Researcher: The target is a putative bacterial tRNA (cytidine(34)-2'-O)-methyltransferase, with this sequence: MEVVLFEPEIPANAGNVARTCVATGSKLTLIEPLGFFLSNRMLKRSGLDYWDKLDYQTKPDLESYLTAQKRPVYFFSSKATKSYTEIPFSDDDIYVFGSETKGLPPYLFDNYSERFYTLFQKKAVRCLNLSNTVAIVLYESWKHRDFC

The starting design is a 72-residue minibinder: SGLKFLQLYNFQMDYREVPGGMAVIRKLERMHAANPNLSDEELIGILEEMYALLNEEDKAEARKFYREVFMQ

Structure prediction before any mutation:
């Protein structure tokens, strides 16, 4: 499994995602620009032991990165109408999440709408934290392989 | 743009426990509240204020931040 964060803005969210990626054996790709700097203090605050164990990278451009991939790609957005539980989960999947305030670029939904999924929410709670959303998707995907 | 402000704010928050660090961070917040379109010169000035408070290890990180954000 791989998590791709598009232009992540909040260092605490990226740290929590990194922890979940280590726990699930997932790769992490951060698409630049980041709203934060991967400083020694940021890494220490979020857990150096998770970042040291994590297979992570930064990439300058989302579409160039995804176009080079031969693996299934799924996007997450509140605009989508299909539940994330409908994803035909496989162990080589790429899960793409938008930035905290801007989400994903609108052209992705226009071009790849059939690859877009959402987590259903009651109207009283409009947006889950990015790191919670990633954790839910990764554990659902891992469950489909009996946590192996 | 707002990106450089966000990057600087988040970078400086990593040093909030440094003596005087929160005062510099609050100054940046007040500057942004007064003008959301802070110039590179204004942002560099506030980075220099934090830099003066840092130990040598942390100063190395701040120099790397400056190169990556402002020198491109």
């Amino acid at each position: 499994m791989e998590v791709v964060l598009f232009e992540p803005e909040i260092p605490a969210n990226a740290g929590n995602v990194a922890r979940t990626c280590v726990a699930t054996g997932s790769k992490l790709t951060l698409i630049e620009p980041l709203g934060f700097f991967l400083s020694n203090r940021m890494l220490k605050r979020s857990g150096l032991d998770y970042w040291d164990k994590l297979d992570y990278q930064t990439k300058p451009d989302l579409e160039s990165y995804l176009t080079a991939q031969k693996r299934p790609v799924y996007f997450f957005s509140s605009k989508a109408t299909k539940s994330y539980t409908e994803i035909p989960f496989s162990d080589d999947d790429i899960y793409v999440f938008g930035s905290e305030t801007k989400g994903l670029p609108p052209y992705l939904f226009d071009n790849y709408s059939e690859r877009f999924y959402t987590l259903f929410q009651k109207k009283a709670v409009r947006c889950l934290n990015l790191s919670n959303t990633v954790a839910i998707v990764l554990y659902e995907s891992w469950k489909h392989r009996d946590f192996c | 743009s707002g990106l450089k402000f966000l990057q600087l704010y988040n970078f400086q928050m990593d040093y909030r426990e440094v003596p005087g660090g929160m005062a510099v961070i609050r100054k940046l917040e007040r500057m942004h509240a007064a003008n959301p379109n802070l110039s590179d010169e204004e942002l560099i000035g506030i980075l220099e204020e934090m830099y003066a408070l840092l130990n040598e290890e942390d100063k190395a990180e701040a120099r790397k931040f400056y190169r990556e954000v402002f020198m491109q």

How does it sit?

Modeller: All structures and effects on binding here are computed, not measured. Binder helices 1 and 4 lie against the target's Pro33 to Arg45 stretch, a loop running into a helix, and helix 1 also reaches the target's Glu9 and Pro11. The best design so far serves as the template for each variant.

Researcher: Take binder Glu17 to Phe and Asp58 to Ile. The originals form salt bridges with target Arg45 and Arg41, respectively.

Modeller: The predicted effect is strongly negative, with no reliable placement of the binder. Both arginines probably miss their acidic partners. The starting design remains the template.

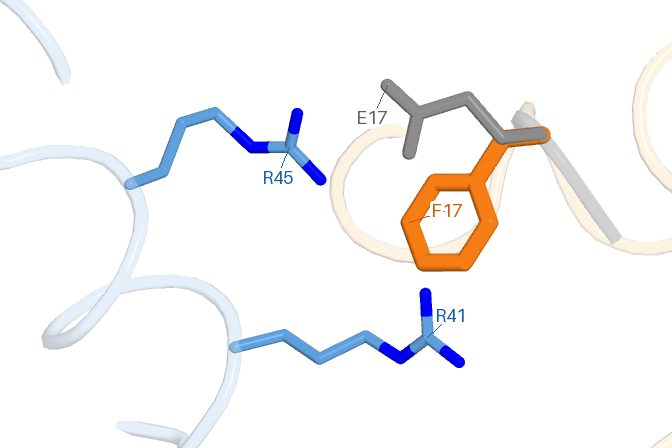
Glu17 to Phe overlaid on the earlier pose, with the old side chain gray, the new one orange, and target Arg41 and Arg45 blue. Throughout, dashed lines are the polar contacts of just the one model drawn; some don't hold up in repeat predictions, and the text doesn't count them.

Researcher: What about Gln7 to Ser, Arg16 to Phe and Glu61 to Lys? Gln7 and Glu61 hydrogen-bond to the target backbone at Leu34 and Asn40, respectively, and Arg16 rests against target Arg45.

Modeller: The calculation heavily disfavors them and finds no convincing pose. Serine may be too short, and lysine brings positive charge toward target Arg41.

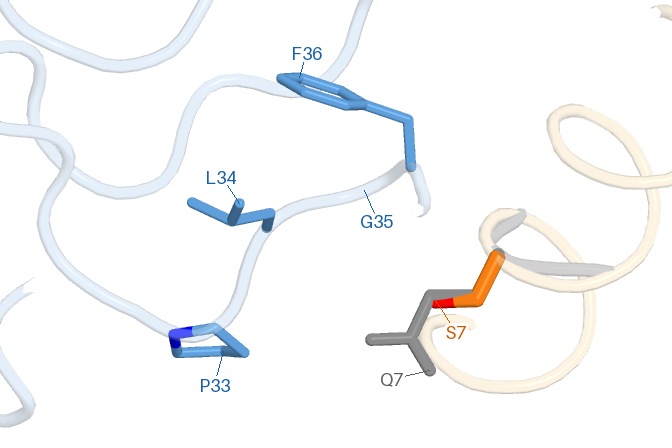
Gln7 to Ser overlaid on the earlier pose, by target Leu34 and Gly35.

Researcher: And Asn10 to Phe with Asp14 to His? Asn10 hydrogen-bonds to the backbone of target Glu9 and Gly35, while Asp14 engages target Ser39, Met42 and Arg45.

Modeller: Predicted affinity decreases sharply, and the pose is uncertain. Phenylalanine cannot make the amide's hydrogen bonds and histidine lacks the negative charge, so either could be responsible.

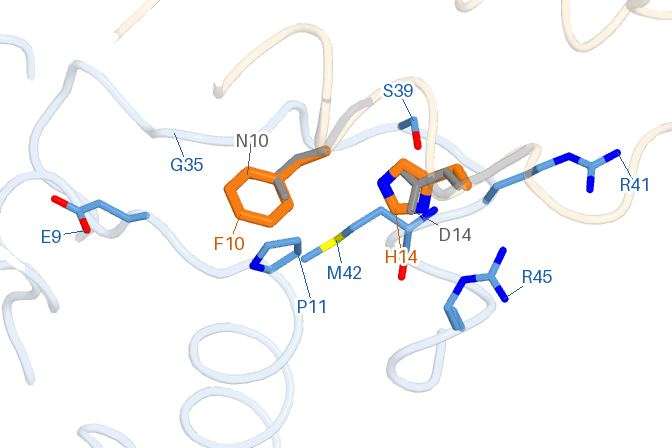
Asn10 to Phe and Asp14 to His overlaid on the earlier pose, near target Glu9, Gly35 and Arg45.

Researcher: Consider Leu3 to Phe and Asp58 to Ala. Leu3 leans on target Pro33, and Asp58 pairs with target Arg41.

Modeller: These are expected to hurt considerably. No dependable complex emerges; the ring may crowd Pro33, and alanine cannot form a salt bridge.

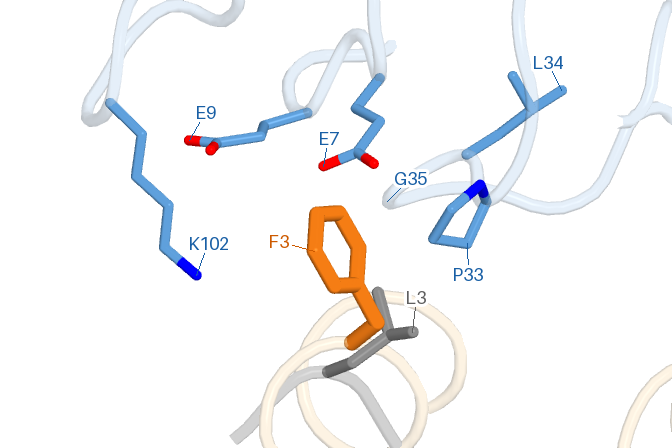
Leu3 to Phe near target Pro33, Leu34 and Gly35.

Researcher: How about Asp14 to Glu and Glu68 to Trp? Asp14 hydrogen-bonds to target Ser39 and pairs with Arg45, and Glu68 touches target Phe37.

Modeller: The modelled interface improves greatly, making this the template. Trp68 lies against target Phe36 and Phe37. Glu14 nestles against Arg41 and Met42 with a backbone hydrogen bond to Arg41, although its Ser39 and Arg45 contacts fade and binder Glu61 leaves Ser39. Covering aromatic surface with a large indole plausibly helps, but the mutations' contributions cannot be separated.

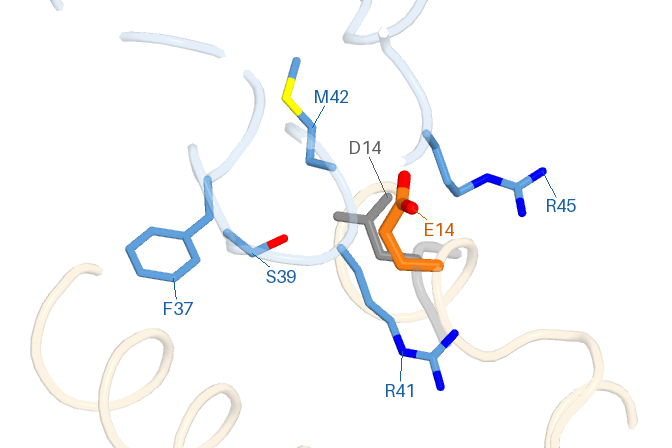
Asp14 to Glu among target Ser39, Arg41, Met42 and Arg45.

Researcher: What of Asp58 to Gln and Glu61 to Ile? Asp58 pairs with target Arg41, and Glu61 hydrogen-bonds to target Asn40.

Modeller: Predicted affinity falls steeply. Gln58 only grazes Arg41, while Ile61 brushes target Phe37 and Ser39. Losing the salt bridge and hydrogen bonds with little in return is a possible cause.

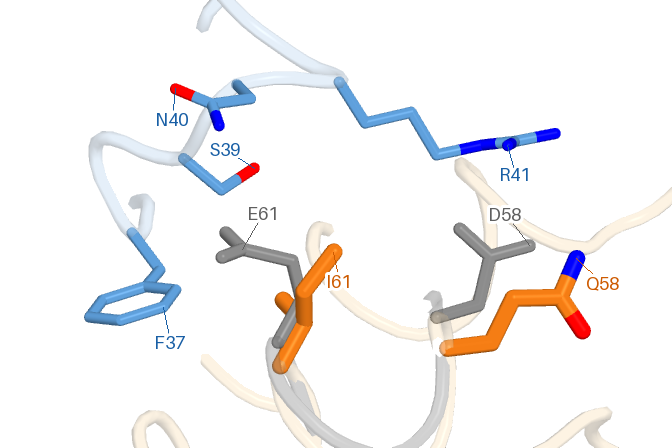
Asp58 to Gln and Glu61 to Ile near target Phe37, Asn40 and Arg41.

Researcher: Suppose Leu6 to Lys, Gln7 to Asn and Lys64 to Trp. Leu6 touches target Glu9 and Gly35, Gln7 bonds to the target's Leu34 backbone, and Lys64 meets target Phe37.

Modeller: The set is strongly disfavored by the calculation, with no settled pose. Asparagine may fall short of Leu34, lysine may fit poorly in leucine's place, or tryptophan may crowd Phe37.

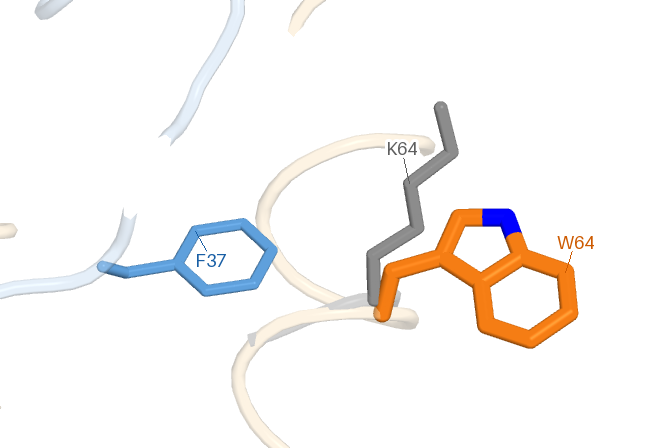
Lys64 to Trp overlaid on the earlier pose, beside target Phe37.

Researcher: And Gln7 to Met with Arg16 to Gln? Gln7 touches target Gly35 as well as bonding to Leu34, and Arg16 sits near the like charge of target Arg45.

Modeller: The modelled interface deteriorates badly. Met7 keeps the Gly35 contact but loses the hydrogen bond, and Gln16 makes no lasting contact. Since removing a repulsion should be harmless, the lost bond is the likelier explanation.

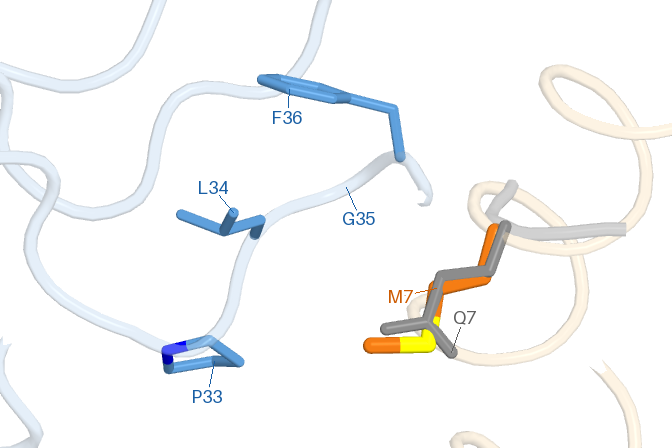
Gln7 to Met beside target Leu34 and Gly35.

Researcher: Then Gln7 to Glu, Phe11 to Met and Phe65 to Leu? Gln7 bonds to target Leu34, and both phenylalanines press on target Phe37.

Modeller: The predicted effect is very negative, leaving the placement unresolved. Glutamate keeps glutamine's length but cannot donate a hydrogen bond, and Phe37 loses aromatic partners; both could matter.

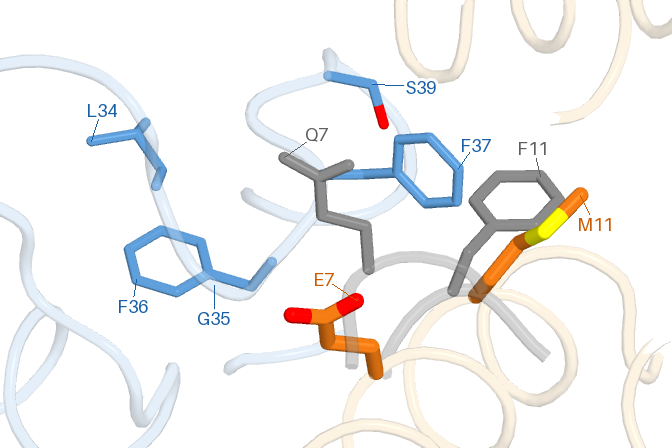
Gln7 to Glu and Phe11 to Met near target Leu34, Gly35 and Phe37.

Researcher: What about Glu17 to Asp, Glu48 to Met and Glu61 to Ile? In this template only Glu61 holds a steady contact, with target Asn40.

Modeller: Predicted affinity is essentially unchanged, so the template stays. Asp17 gains a salt bridge to target Arg45, Met48 remains off the interface, Ile61 skims Phe37 and Ser39, and binder Asp58 loses its bridge to Arg41. The new bridge may offset the losses. Ile61 therefore need not explain the earlier drop by itself.

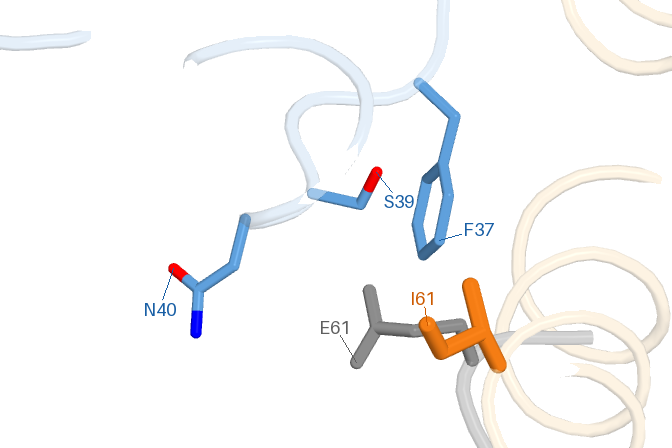
Glu61 to Ile near target Phe37, Ser39 and Asn40.

Researcher: Take Leu6 to His and Phe65 to Tyr. Leu6 lies against target Glu9 and Gly35, and Phe65 against target Phe37.

Modeller: This pair is expected to hurt a great deal, and no trustworthy pose appears. Both add polar atoms to nonpolar side chains, which may be costly to bury.

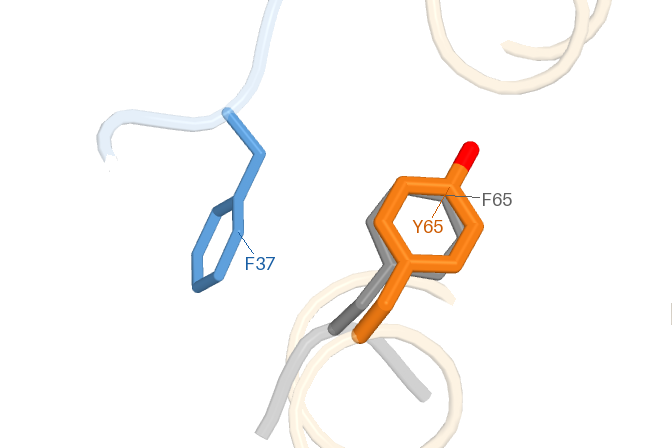
Phe65 to Tyr beside target Phe37.

Researcher: And Leu3 to Tyr, Leu6 to Val and Trp68 to Arg? The leucines cover target Pro33, Glu9 and Gly35, and Trp68 covers target Phe36 and Phe37.

Modeller: The calculation disfavors them by a wide margin and cannot place the binder with confidence. Reshaping both leucines while replacing the indole with a charge probably disrupts the hydrophobic fit.

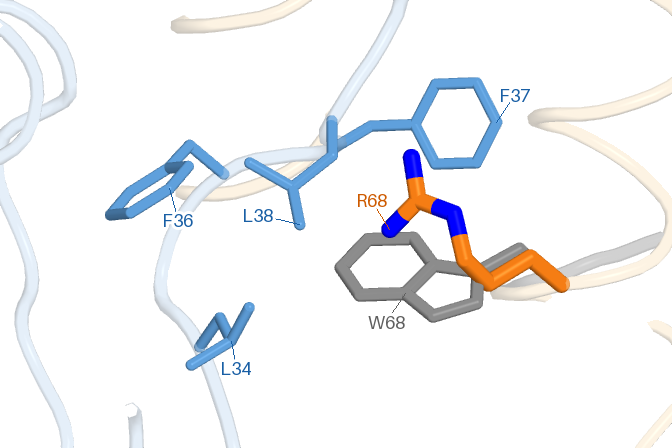
Trp68 to Arg overlaid on the earlier pose, by target Phe36 and Phe37.

Researcher: How about Lys4 to Arg, Glu48 to Lys and Lys64 to Glu? Only Lys64 steadily touches the target, at Phe37.

Modeller: Predicted affinity increases, and this variant becomes the template. Glu64 still meets Phe37, while Arg4 and Lys48 make no stable contact. Binder Glu61 regains target Ser39 and adds a hydrogen bond to the Arg41 backbone. An acid at 64 may suit this arginine-bearing site, though no mutation is isolated.

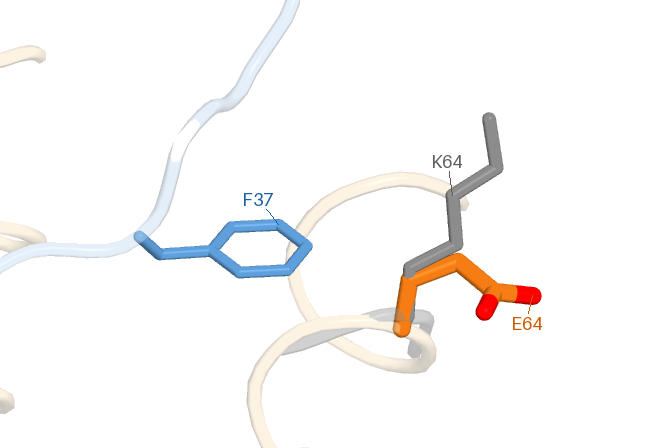
Lys64 to Glu beside target Phe37.

Researcher: Consider Asn10 to Leu, Glu61 to Gln and Phe65 to Met. Asn10 bonds to the target backbone at Glu9 and Gly35, Glu61 does so at Asn40 and Arg41, and Phe65 touches target Phe37.

Modeller: The modelled interface deteriorates severely, with no credible pose. Leucine is close to asparagine in size but cannot make its hydrogen bonds; the lost charge and ring may add to the cost.

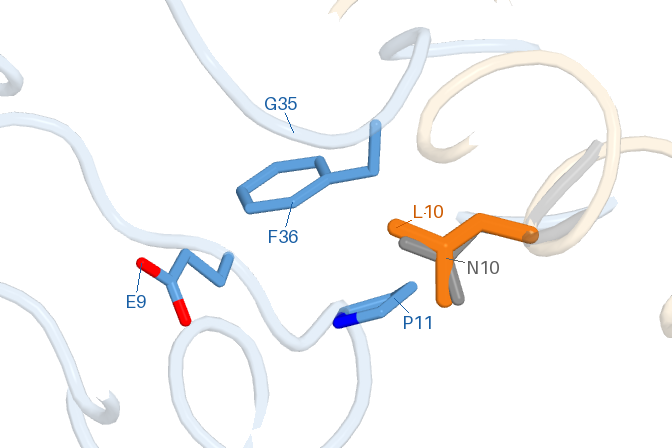
Asn10 to Leu overlaid on the earlier pose, among target Glu9, Pro11, Gly35 and Phe36.

Researcher: What of Leu3 to Lys, Tyr15 to Leu and Arg16 to Gln? The originals sit by target Pro33, Arg41 and Arg45, respectively.

Modeller: A large negative effect is predicted, and the binding mode is unclear. Lysine may suit the nonpolar proline poorly, and leucine offers Arg41 no aromatic face.

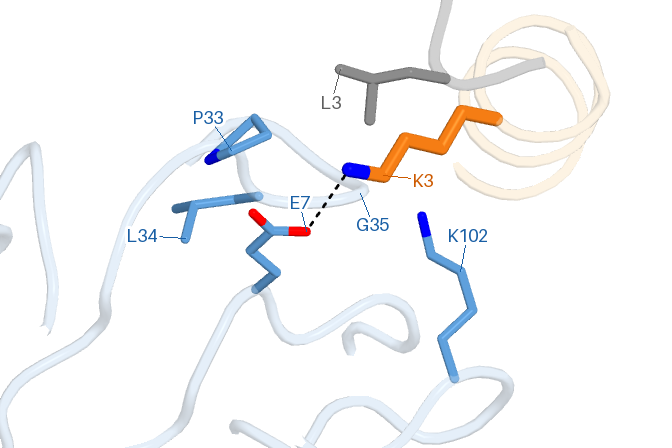
Leu3 to Lys near target Pro33, Leu34 and Gly35.

Researcher: And Val18 to Glu with Gly21 to Ala, in a binder loop and helix 2? Neither original has a lasting target contact.

Modeller: The calculation is about indifferent, and the template is kept. Glu18 forms a salt bridge with target Arg41, while Ala21 stays clear. Perhaps the bridge adds little because binder Asp58 already pairs with that arginine.

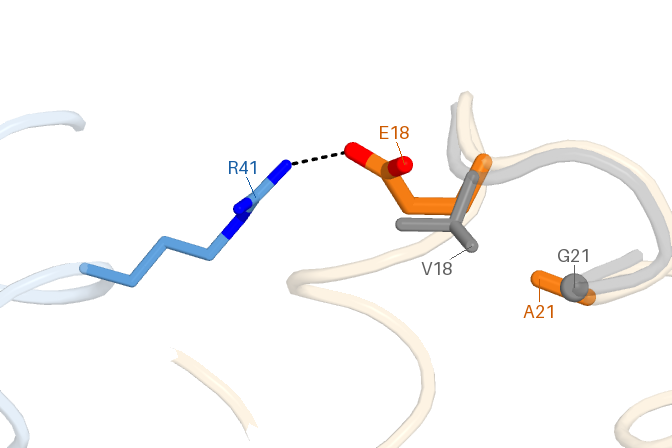
Val18 to Glu and Gly21 to Ala, with target Arg41.

Researcher: Suppose Ala23 to Glu and Arg26 to Glu in helix 2, with Ala60 to Arg in helix 4. None steadily touches the target.

Modeller: They are expected to make little difference, and are not carried forward. The new side chains also stay off the target, which probably explains the tolerance.

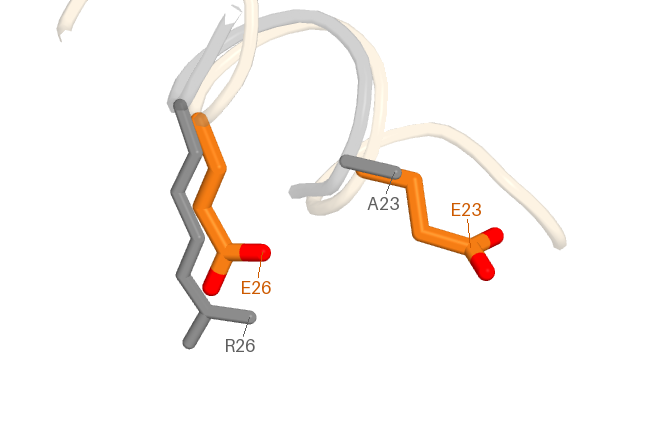
Ala23 to Glu and Arg26 to Glu, with no target residue close enough to draw.

Researcher: What about Glu14 to Val, Arg16 to Lys and Glu61 to Pro? Glu14 touches target Arg41 and Met42 and now pairs with Arg45, Arg16 is near Arg45, and Glu61 contacts target Ser39 through Arg41.

Modeller: Predicted affinity drops dramatically, without a well-defined pose. Both acids are gone, and proline may distort helix 4.

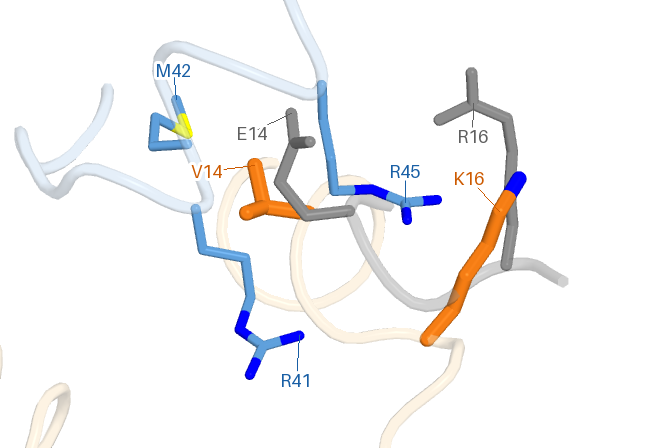
Glu14 to Val and Arg16 to Lys near target Arg41, Met42 and Arg45.

Researcher: And Leu3 to Phe with Asp58 to Glu? Leu3 rests on target Pro33, and Asp58 bridges to target Arg41.

Modeller: The pair is strongly disfavored by the calculation, and the pose is again unreliable. Keeping the charge at 58 is not enough, which casts suspicion on the ring at 3, though glutamate's extra length could also matter.

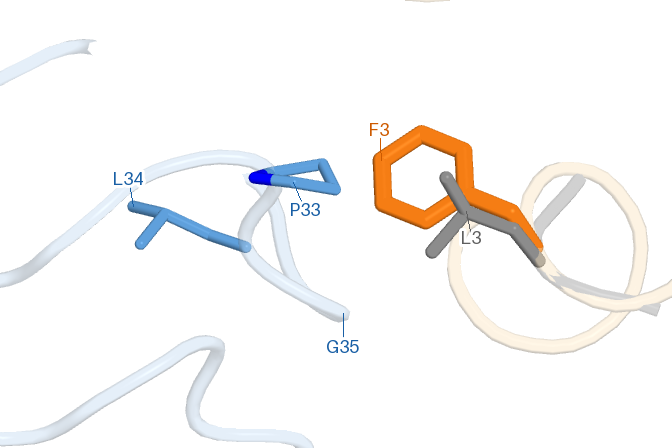
Leu3 to Phe overlaid on the earlier pose, by target Pro33, Leu34 and Gly35.

Researcher: Which design comes out best overall?

Modeller: The one carrying Lys4 to Arg, Asp14 to Glu, Glu48 to Lys, Lys64 to Glu and Glu68 to Trp. Its modelled interface is confident and far better than the starting one: SGLRFLQLYNFQMEYREVPGGMAVIRKLERMHAANPNLSDEELIGILKEMYALLNEEDKAEAREFYRWVFMQ

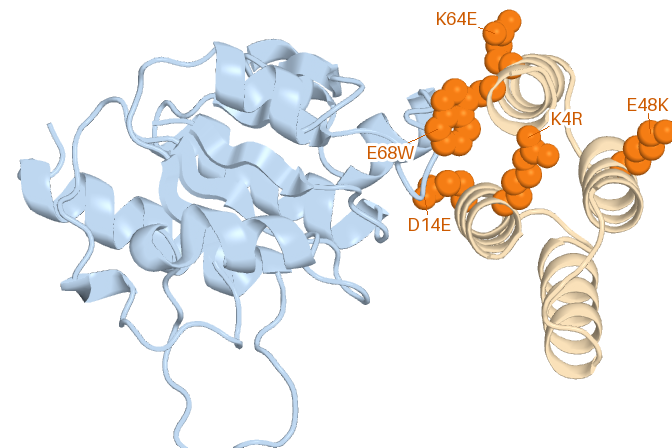
The final complex, target pale blue and binder pale orange, with side chains that differ from the start as orange spheres.

Researcher: So what does this target want from a binder?

Modeller: The predictions favor aromatic cover for target Phe37 from binder Phe11, Phe65 and Trp68, with the tryptophan also reaching Leu34 and Phe36. Along helix 1 they favor leucines at 3 and 6, and the amides Gln7 and Asn10 hydrogen-bonding to the target's loop backbone.

Around target Asn40, Arg41 and Arg45 they favor the binder acids Glu14, Glu17, Asp58 and Glu61, with Tyr15 against Arg41. Glu64 beside Phe37 belongs to the favored set too.

Since mutations always come in groups, individual preferences are inferences. The predictions argue against replacing the amides, putting rings or charges in place of the leucines, thinning the aromatic cover, or removing interface acids without compensation. An extra salt bridge does not guarantee a predicted gain.